# Substitutions in a nanobody against Cys-tRNA(Pro)/Cys-tRNA(Cys) deacylase

The target was Cys-tRNA(Pro)/Cys-tRNA(Cys) deacylase from Alphaproteobacteria.

Target sequence: MSTKATPAVNALKSAGVVHRLLEYDYDPDADAIGMAAAAALGVDPAMLFKTLVSDVEGMGLVCAVIPSPARLDLKVLASAAGGKRASLADPKAAERVSGYVIGGISPLGMRKRLPTLIDASAGGLTEMIMNGGRRGLQIAAAPADIVRVLGAKLAPITVNKL

Starting nanobody, numbered sequentially rather than by an antibody scheme: EVQLVESGGGVVQPGGSLRLSCAASGFTVSNDAMYWYRQAAGIERELIAAIYPTGSTIYVDSVKGRFTISRDNSENTMYLQMNSLRAEDTGLYYCARVNTRIFSGVTRTGPDSWGQGTLVTVSS

Backbone model:
Amino acid sequence: MSTKATPAVNALKSAGVVHRLLEYDYDPDADAIGMAAAAALGVDPAMLFKTLVSDVEGMGLVCAVIPSPARLDLKVLASAAGGKRASLADPKAAERVSGYVIGGISPLGMRKRLPTLIDASAGGLTEMIMNGGRRGLQIAAAPADIVRVLGAKLAPITVNKL
Amino acid sequence: EVQLVESGGGVVQPGGSLRLSCAASGFTVSNDAMYWYRQAAGIERELIAAIYPTGSTIYVDSVKGRFTISRDNSENTMYLQMNSLRAEDTGLYYCARVNTRIFSGVTRTGPDSWGQGTLVTVSS
Repeated sequence: MSTKATPAVNALKSAGVVHRLLEYDYDPDADAIGMAAAAALGVDPAMLFKTLVSDVEGMGLVCAVIPSPARLDLKVLASAAGGKRASLADPKAAERVSGYVIGGISPLGMRKRLPTLIDASAGGLTEMIMNGGRRGLQIAAAPADIVRVLGAKLAPITVNKL
Repeated sequence: EVQLVESGGGVVQPGGSLRLSCAASGFTVSNDAMYWYRQAAGIERELIAAIYPTGSTIYVDSVKGRFTISRDNSENTMYLQMNSLRAEDTGLYYCARVNTRIFSGVTRTGPDSWGQGTLVTVSS
């Protein structure tokens, strides 16, 4: 049975972007939600991006899109966005500005269009995966198409561990 | 027609080693995501290690550095090398497969194929 389209899916359809919908059983109790999603779908976690809304001093809210196993480098994010300091937005603010719920936040089709930075690792991928705008839904598409649709900027915004 | 058969479980002392095997038929192990799960008594199965078609591997923190997942494509077999075993490693170990060819409108509930499980007991 087909599911109702989300704002994220509609944004890609309206832009004529070739994409795939990936559905899985969302487990809200998983210890590592990103690893649980990747395991359910059978995809490498490095290709599955999470969406983090951040507050950048001097710029306001910014959308950061990074691989699920990675950690956001707030100092690099702030600099790349043209601001001074960054912190993660609280969950209620992220839901309010995006129009999505936590665990279903997509960079696509947000209620308020935000400046968007995607981790530079996306540039090396043929296909990237991101939330489709609800829990249990992911969208796969070419990074170049996602960058174009979002007006996004690629930057090395993740923390390098050793 | 897809079958996964685990072997290599047994009783070992703490600090010991075991190698588990997962012999596969009906598909090629290098084409799909292959997983090891562990189930302690009274607990749901937990993913502990994965190997992807790319050769990338992932481990949960509790086994990282002690366990190694690998595969031998000529034998169509996946392995789990377990070193420095602890009492908390006791449980049933399952291999599992996720078909990586995902289609729109199909909800994935995790692995679509499982082995029968092999028991590992770590006790002094």

All structures and binding outcomes here were predicted by computation, not measured.

Variant 1. The binder's alanine 33 in CDR1 was changed to histidine, and tyrosine 52 in CDR2 to tryptophan. Ala33 had rested against target Gly42, and Tyr52 against target Val43, Asp44 and Pro45. What these substitutions did to predicted binding was weaken it greatly, so the starting nanobody remained the working design. No reliable pose emerged. The larger side chains may have crowded this target loop.

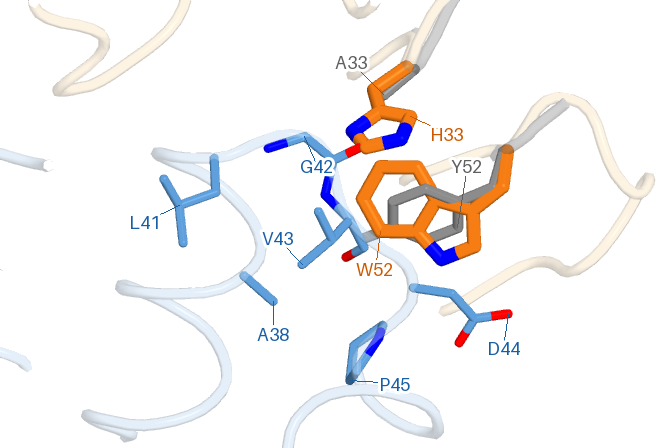
Alanine 33 to histidine and tyrosine 52 to tryptophan, overlaid on the earlier pose near target Gly42 to Pro45, with old side chains gray, new ones orange and target residues blue. Throughout, dashed lines are the polar contacts of just the one model drawn; only those that persist from model to model count as bonds in the text.

Variant 2. Binder isoleucine 58 in CDR2 went to threonine, and threonine 107 in CDR3 to isoleucine. Ile58 had touched target Met35 and Pro45, and Thr107 target Glu23 and Tyr24. On evaluation, this variant was predicted to bind more strongly, and it became the working design. Thr58 kept target Pro45, Ile107 lay against target Tyr24 and Asp25, and binder Arg108 gained a hydrogen bond to the backbone of target Leu41. That bond may have helped, though neither substitution was tested alone.

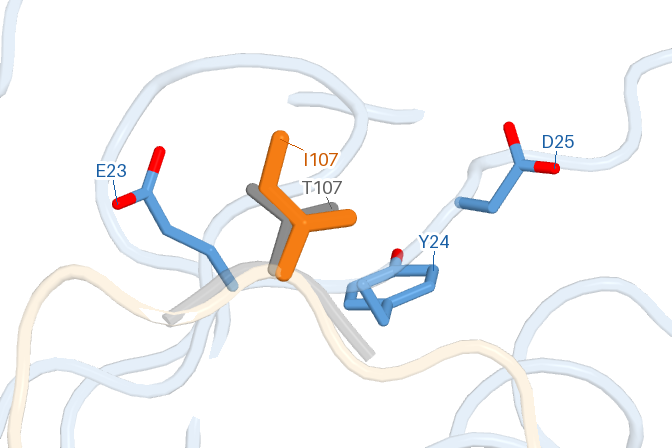
Threonine 107 to isoleucine, beside target Glu23, Tyr24 and Asp25.

Variant 3. Binder isoleucine 107 went to tyrosine and glycine 110 to valine. Ile107 had contacted target Tyr24 and Asp25, while Gly110 shared a backbone hydrogen bond with target Ala40. Placed in the working design, the pair seemed highly unfavorable to predicted binding and was dropped. The binder could not be positioned with confidence. Valine allows fewer backbone shapes than glycine, which may have strained CDR3.

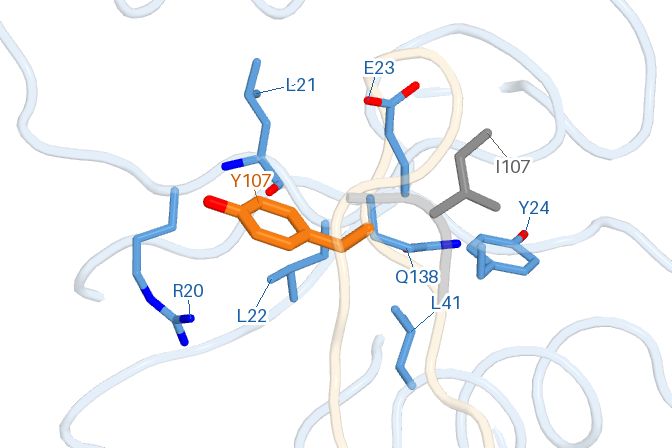
Isoleucine 107 to tyrosine, overlaid on the earlier pose near target Arg20 to Tyr24, Leu41 and Gln138.

Variant 4. The binder took threonine 28 to isoleucine, valine 98 to glutamine and threonine 109 to isoleucine. Thr28 had made no lasting contact, Val98 had touched target Gly42, and Thr109 had grazed target Asp25 and Ala40. The predicted effect was to weaken binding sharply, and the set was discarded. There was no dependable pose to explain why.

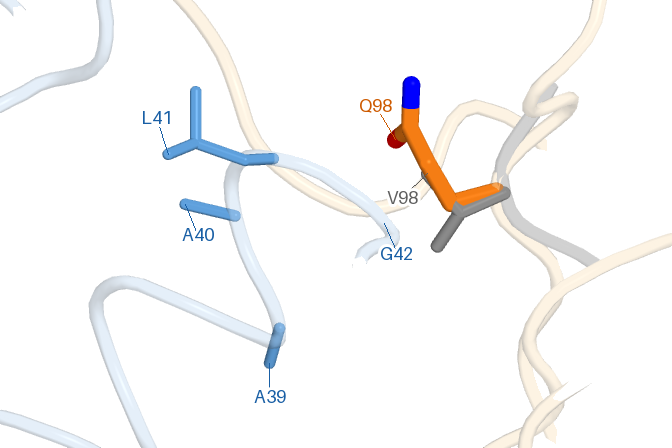
Valine 98 to glutamine, beside target Ala39 to Gly42.

Variant 5. Binder threonine 109 went to isoleucine, this time with aspartate 112 to proline. Thr109 had only brushed target Asp25 and Ala40, and Asp112 had no regular target partner. This binder was predicted to bind more strongly than the working design and replaced it. The pose shifted, setting Ile109 against target Leu22, Tyr24 and Leu41, with a backbone hydrogen bond to target Glu23. Binder Leu47, Val106 and Ile107 gained contacts with target Met35, Leu21 and Arg20, respectively. Binder Tyr35 lost its hydrogen bond to target Ala39, and binder Tyr52 and Ile107 left target Gly42 and Tyr24. Isoleucine plausibly suited the hydrophobic patch, while Pro112, without steady contact, may have shaped the loop.

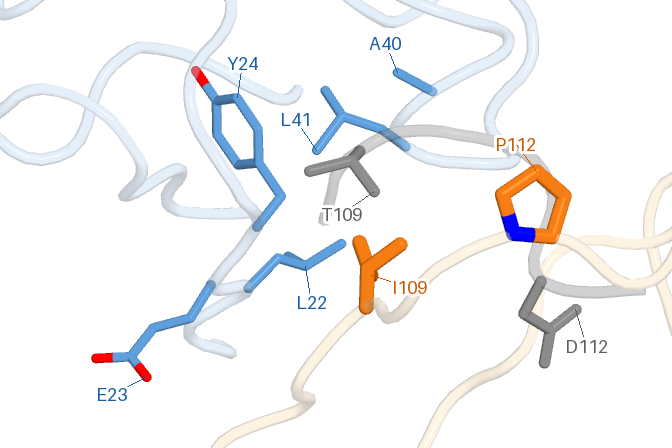
Threonine 109 to isoleucine and aspartate 112 to proline, with the old binder overlaid on the new pose near target Leu22, Tyr24 and Leu41.

Variant 6. The binder took threonine 28 to isoleucine, aspartate 32 to asparagine and valine 98 to glutamine. Only Val98 had made steady contact, with target Gly42. In the working design these substitutions seemed favorable to predicted binding, and all were carried forward. Ile28 and Asn32 stayed off the interface. Gln98 kept its contact and hydrogen-bonded to the backbone of target Ala39 and Ala40, probably because its amide could reach carbonyls exposed at the helix end. Every substitution from variant 4 was now present, suggesting that their effect depended on Pro112, Asn32 or both.

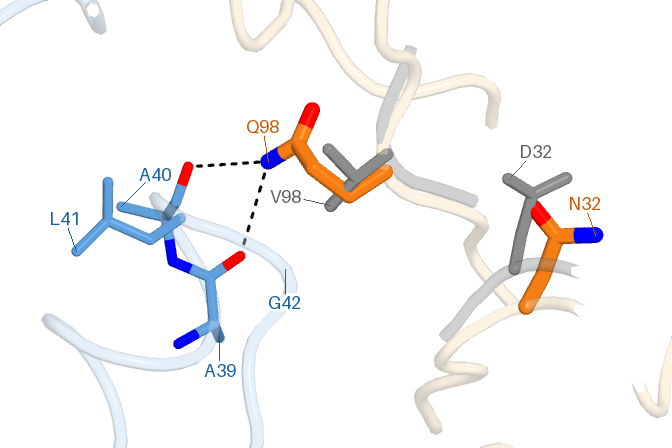
Valine 98 to glutamine and aspartate 32 to asparagine, with target Ala39 to Gly42.

Variant 7. Binder tyrosine 52 went to tryptophan, serine 104 to methionine and isoleucine 109 to arginine. Tyr52 had covered target Val43 to Pro45, Ser104 had no stable partner, and Ile109 had touched target Leu22 to Tyr24 and Leu41. What this did to modelled binding was weaken it greatly, and the working design stood. Trp52 added contacts with target Ala38 and Gly42, while Met104 stayed unengaged. Arg109 kept the backbone bond to target Glu23 and bonded to the backbone of target Leu41, but sat near the like charge of target Arg20. Binder Gln98 lost its hydrogen bonds. Repulsion and the lost bonds may have outweighed the added contacts.

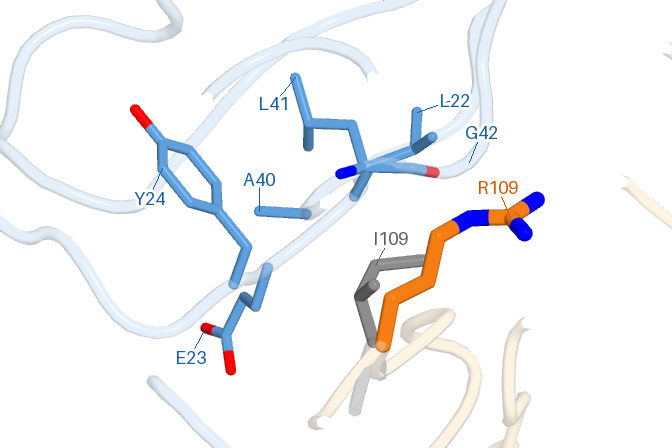
Isoleucine 109 to arginine, beside target Leu22 to Tyr24 and Ala40 to Gly42.

Variant 8. Binder tyrosine 35 went to threonine and tyrosine 52 to valine. The first ring had rested on target Ala39, the second on target Val43 to Pro45. When evaluated, this binder was expected to bind far more weakly and was set aside. In a shifted pose, Thr35 had no steady contact, Val52 met target Ala39 and Gly42, and binder Ser56 lost its hydrogen bond to target Asp44. CDR3 gained contacts at target Asp25 and Tyr26. The small side chains probably could not replace the rings' broad packing surfaces.

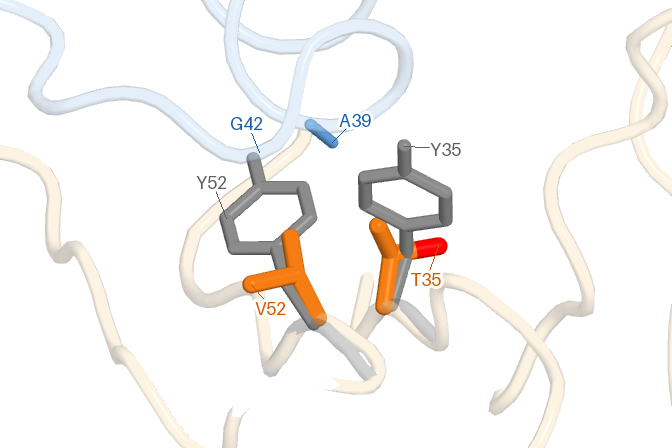
Tyrosine 35 to threonine and tyrosine 52 to valine, with the old binder overlaid on the new pose near target Ala39 and Gly42.

Variant 9. Binder valine 106 went to tyrosine and isoleucine 109 to valine. Val106 had touched target Leu21 and Glu23, and Ile109 the target's hydrophobic patch. The pair appeared strongly unfavorable to computed binding and was not kept. The pose was uncertain. Valine, a carbon shorter, may have underfilled the patch, or tyrosine may have crowded the target strand.

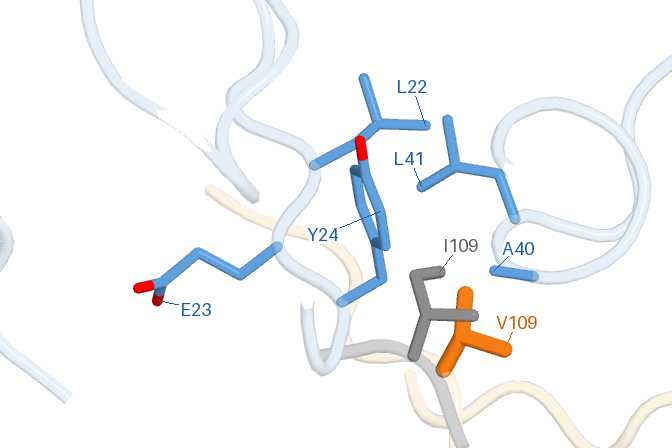
Isoleucine 109 to valine, beside target Leu22, Tyr24 and Leu41.

Variant 10. The binder took tyrosine 35 to asparagine, threonine 54 to asparagine and isoleucine 107 to tyrosine. Tyr35 had touched target Ala39, and Thr54 had skimmed target Asp44. Ile107 had lain against target Arg20 and Leu22, with backbone bonds to target Leu21 and Glu23. The effect was to weaken predicted binding severely, and the variant was dropped. No trustworthy pose resulted. As in variant 3, Tyr107 came with other changes, so its own cost remained unknown.

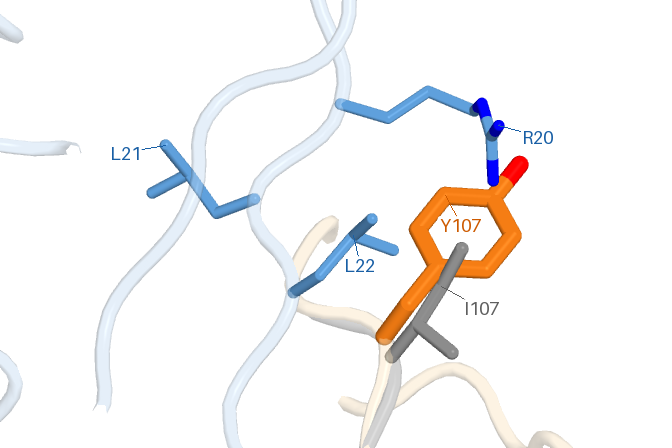
Isoleucine 107 to tyrosine, beside target Arg20, Leu21 and Leu22.

Variant 11. Binder tyrosine 35 went to valine, tyrosine 52 to glutamine and arginine 108 to lysine. The old residues had touched target Ala39, Val43 to Pro45, and Glu23, respectively. This binder was predicted to bind much more weakly than the working design, which was retained. Its placement was unresolved, but losing both aromatic rings was a plausible cause, as in variant 8.

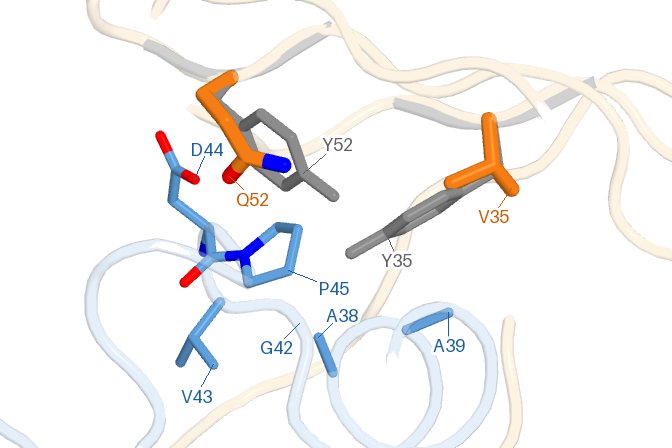
Tyrosine 35 to valine and tyrosine 52 to glutamine, overlaid on the earlier pose near target Ala39 and Gly42 to Pro45.

Variant 12. The binder took threonine 58 to valine, valine 106 to isoleucine and arginine 108 to proline. Thr58 had contacted target Met35 and Pro45, Val106 target Leu21 and Glu23, and Arg108 target Glu23. The set seemed very unfavorable to modelled binding and was discarded. No clear pose formed. Proline restricts the backbone and may have distorted the stretch of CDR3 that paired with the target strand.

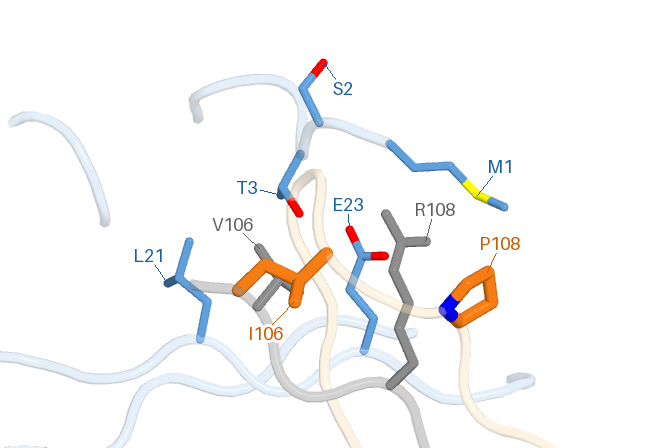
Valine 106 to isoleucine and arginine 108 to proline, overlaid on the earlier pose near target Met1 to Thr3, Leu21 and Glu23.

Variant 13. Binder alanine 50 went to methionine, tyrosine 52 to aspartate and phenylalanine 103 to histidine. Ala50 had just reached target Met35, Tyr52 had covered target Val43 to Pro45, and Phe103 had touched target Met1. What these substitutions did to predicted binding was reduce it steeply, and none was kept. The pose was unreliable, though an aspartate near target Asp44 could have traded packing for charge repulsion.

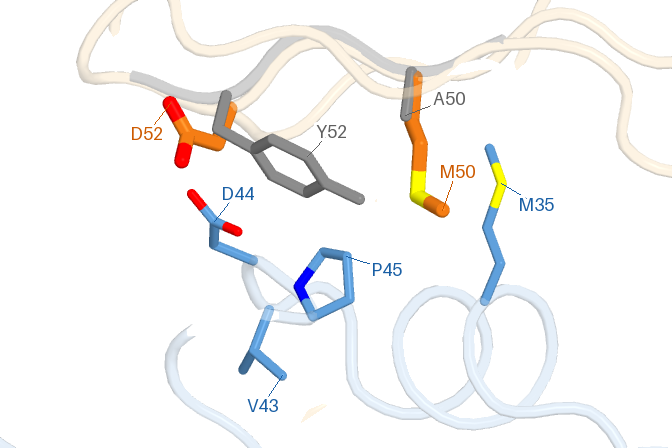
Alanine 50 to methionine and tyrosine 52 to aspartate, overlaid on the earlier pose near target Met35 and Val43 to Pro45.

Variant 14. Binder tyrosine 52 went to isoleucine and isoleucine 109 to tyrosine. Tyr52 had lain over target Val43 to Pro45, and Ile109 against target Leu22 to Tyr24 and Leu41. Once evaluated, this binder was predicted to bind far more weakly and was dropped. It had no well-defined pose. Both sites stayed largely hydrophobic, so side-chain shape probably mattered at one or both.

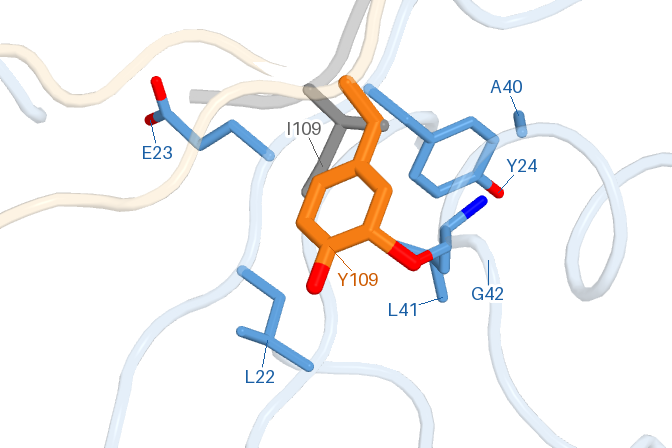
Isoleucine 109 to tyrosine, beside target Leu22, Tyr24 and Leu41.

Variant 15. Binder threonine 58 went back to isoleucine, and phenylalanine 103 to arginine. Thr58 had touched target Met35 and Pro45, and Phe103 target Met1. In the working design, the pair seemed highly unfavorable to predicted binding and was not adopted. Without a credible pose, the contacts offered no explanation.

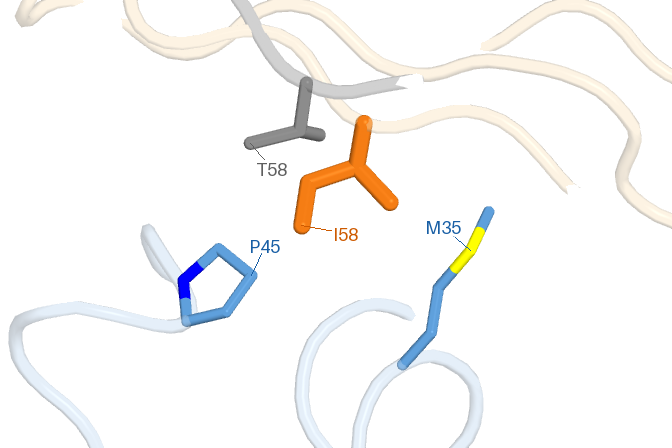
Threonine 58 to isoleucine, beside target Met35 and Pro45.

Variant 16. Binder threonine 58 went to phenylalanine, again with phenylalanine 103 to arginine, altering the same contacts with target Met35, Pro45 and Met1. The computed effect was to weaken binding greatly, and the working design stood. The pose was again uncertain. A ring may have been too bulky at position 58, although the shared Arg103 could also have contributed.

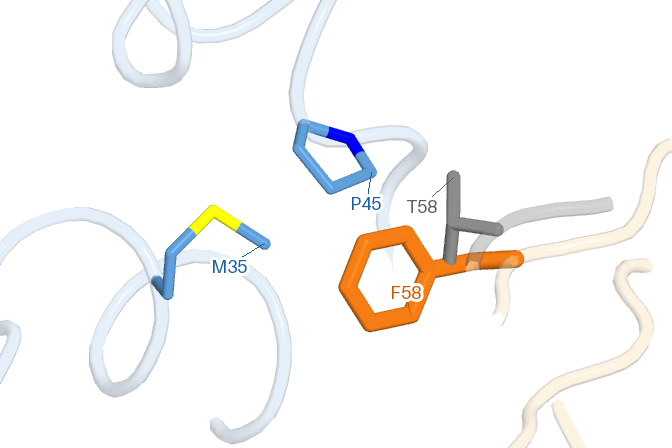
Threonine 58 to phenylalanine, beside target Met35 and Pro45.

Variant 17. The binder took asparagine 32 to aspartate, phenylalanine 103 to arginine and isoleucine 107 to threonine. Asn32 had no steady partner, Phe103 had touched target Met1, and Ile107 target Arg20 and Leu22. This binder was predicted to bind more weakly and was not kept. Asp32 and Arg103 made no lasting contact. Thr107 retained the backbone bonds and target Leu22 but lost target Arg20, so reduced packing may explain the decline. Because Arg103 was compatible with a pose here, the larger losses in variants 15 and 16 probably involved position 58.

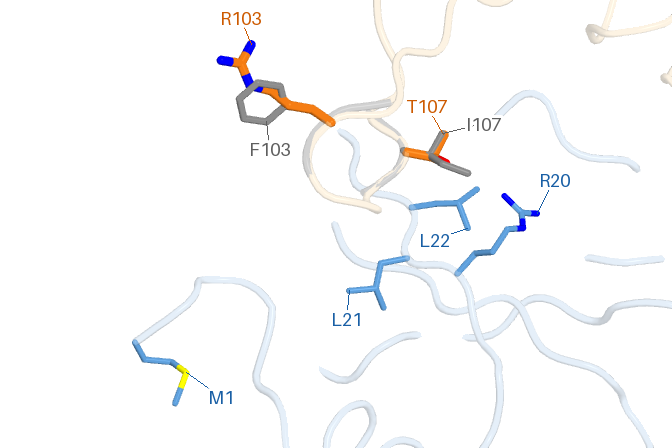
Isoleucine 107 to threonine and phenylalanine 103 to arginine, with target Met1 and Arg20 to Leu22.

Variant 18. Binder tyrosine 59 went to tryptophan and isoleucine 107 to lysine. Tyr59 had lightly touched target Met35, and Ile107 had rested on target Arg20 and Leu22. The pair appeared very unfavorable to predicted binding and was discarded. No firm pose emerged, but lysine may have been repelled by target Arg20.

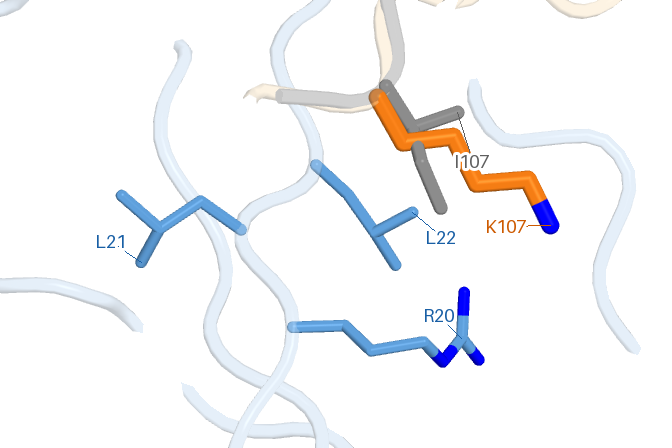
Isoleucine 107 to lysine, beside target Arg20, Leu21 and Leu22.

The best design overall was variant 6, which differed from the start by Ile28, Asn32, Thr58, Gln98, Ile107, Ile109 and Pro112. It was predicted to bind far better than the starting nanobody, with moderate confidence in its modelled interface.

Final sequence: EVQLVESGGGVVQPGGSLRLSCAASGFIVSNNAMYWYRQAAGIERELIAAIYPTGSTTYVDSVKGRFTISRDNSENTMYLQMNSLRAEDTGLYYCARQNTRIFSGVIRIGPPSWGQGTLVTVSS

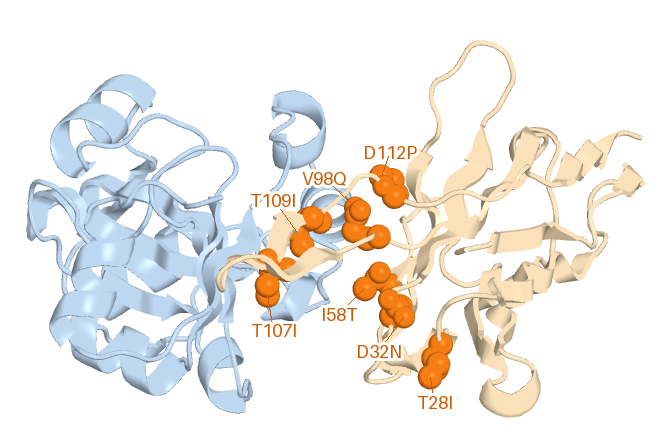
The final complex, with the target pale blue, the binder pale orange and side chains that differ from the start as orange spheres.

The predictions favored a CDR3 that paired its backbone with the target strand at Leu21 and Glu23, through binder positions 107 and 109. Isoleucine suited both, with Ile107 against target Arg20 and Leu22, and Ile109 on the hydrophobic patch of target Leu22, Tyr24 and Leu41. Binder Val106 and Phe103 added nonpolar contacts with target Leu21 and Met1.

Along the target's neighboring helix and loop, the favored binder had a hydrogen-bonding amide, Gln98, at the backbone of target Ala39 and Ala40. It kept aromatic Tyr35 on target Ala39 and Tyr52 over target Val43 to Pro45. Small hydroxyl side chains completed the interface, with Ser56 bonded to target Asp44 and Thr58 beside target Met35 and Pro45.

Since substitutions always came in groups, these preferences were inferences. With that caution, the predictions argued against replacing binder Tyr35 or Tyr52, putting positive charges or aromatic rings at 107 or 109, placing proline at 108, or making position 58 larger or more hydrophobic.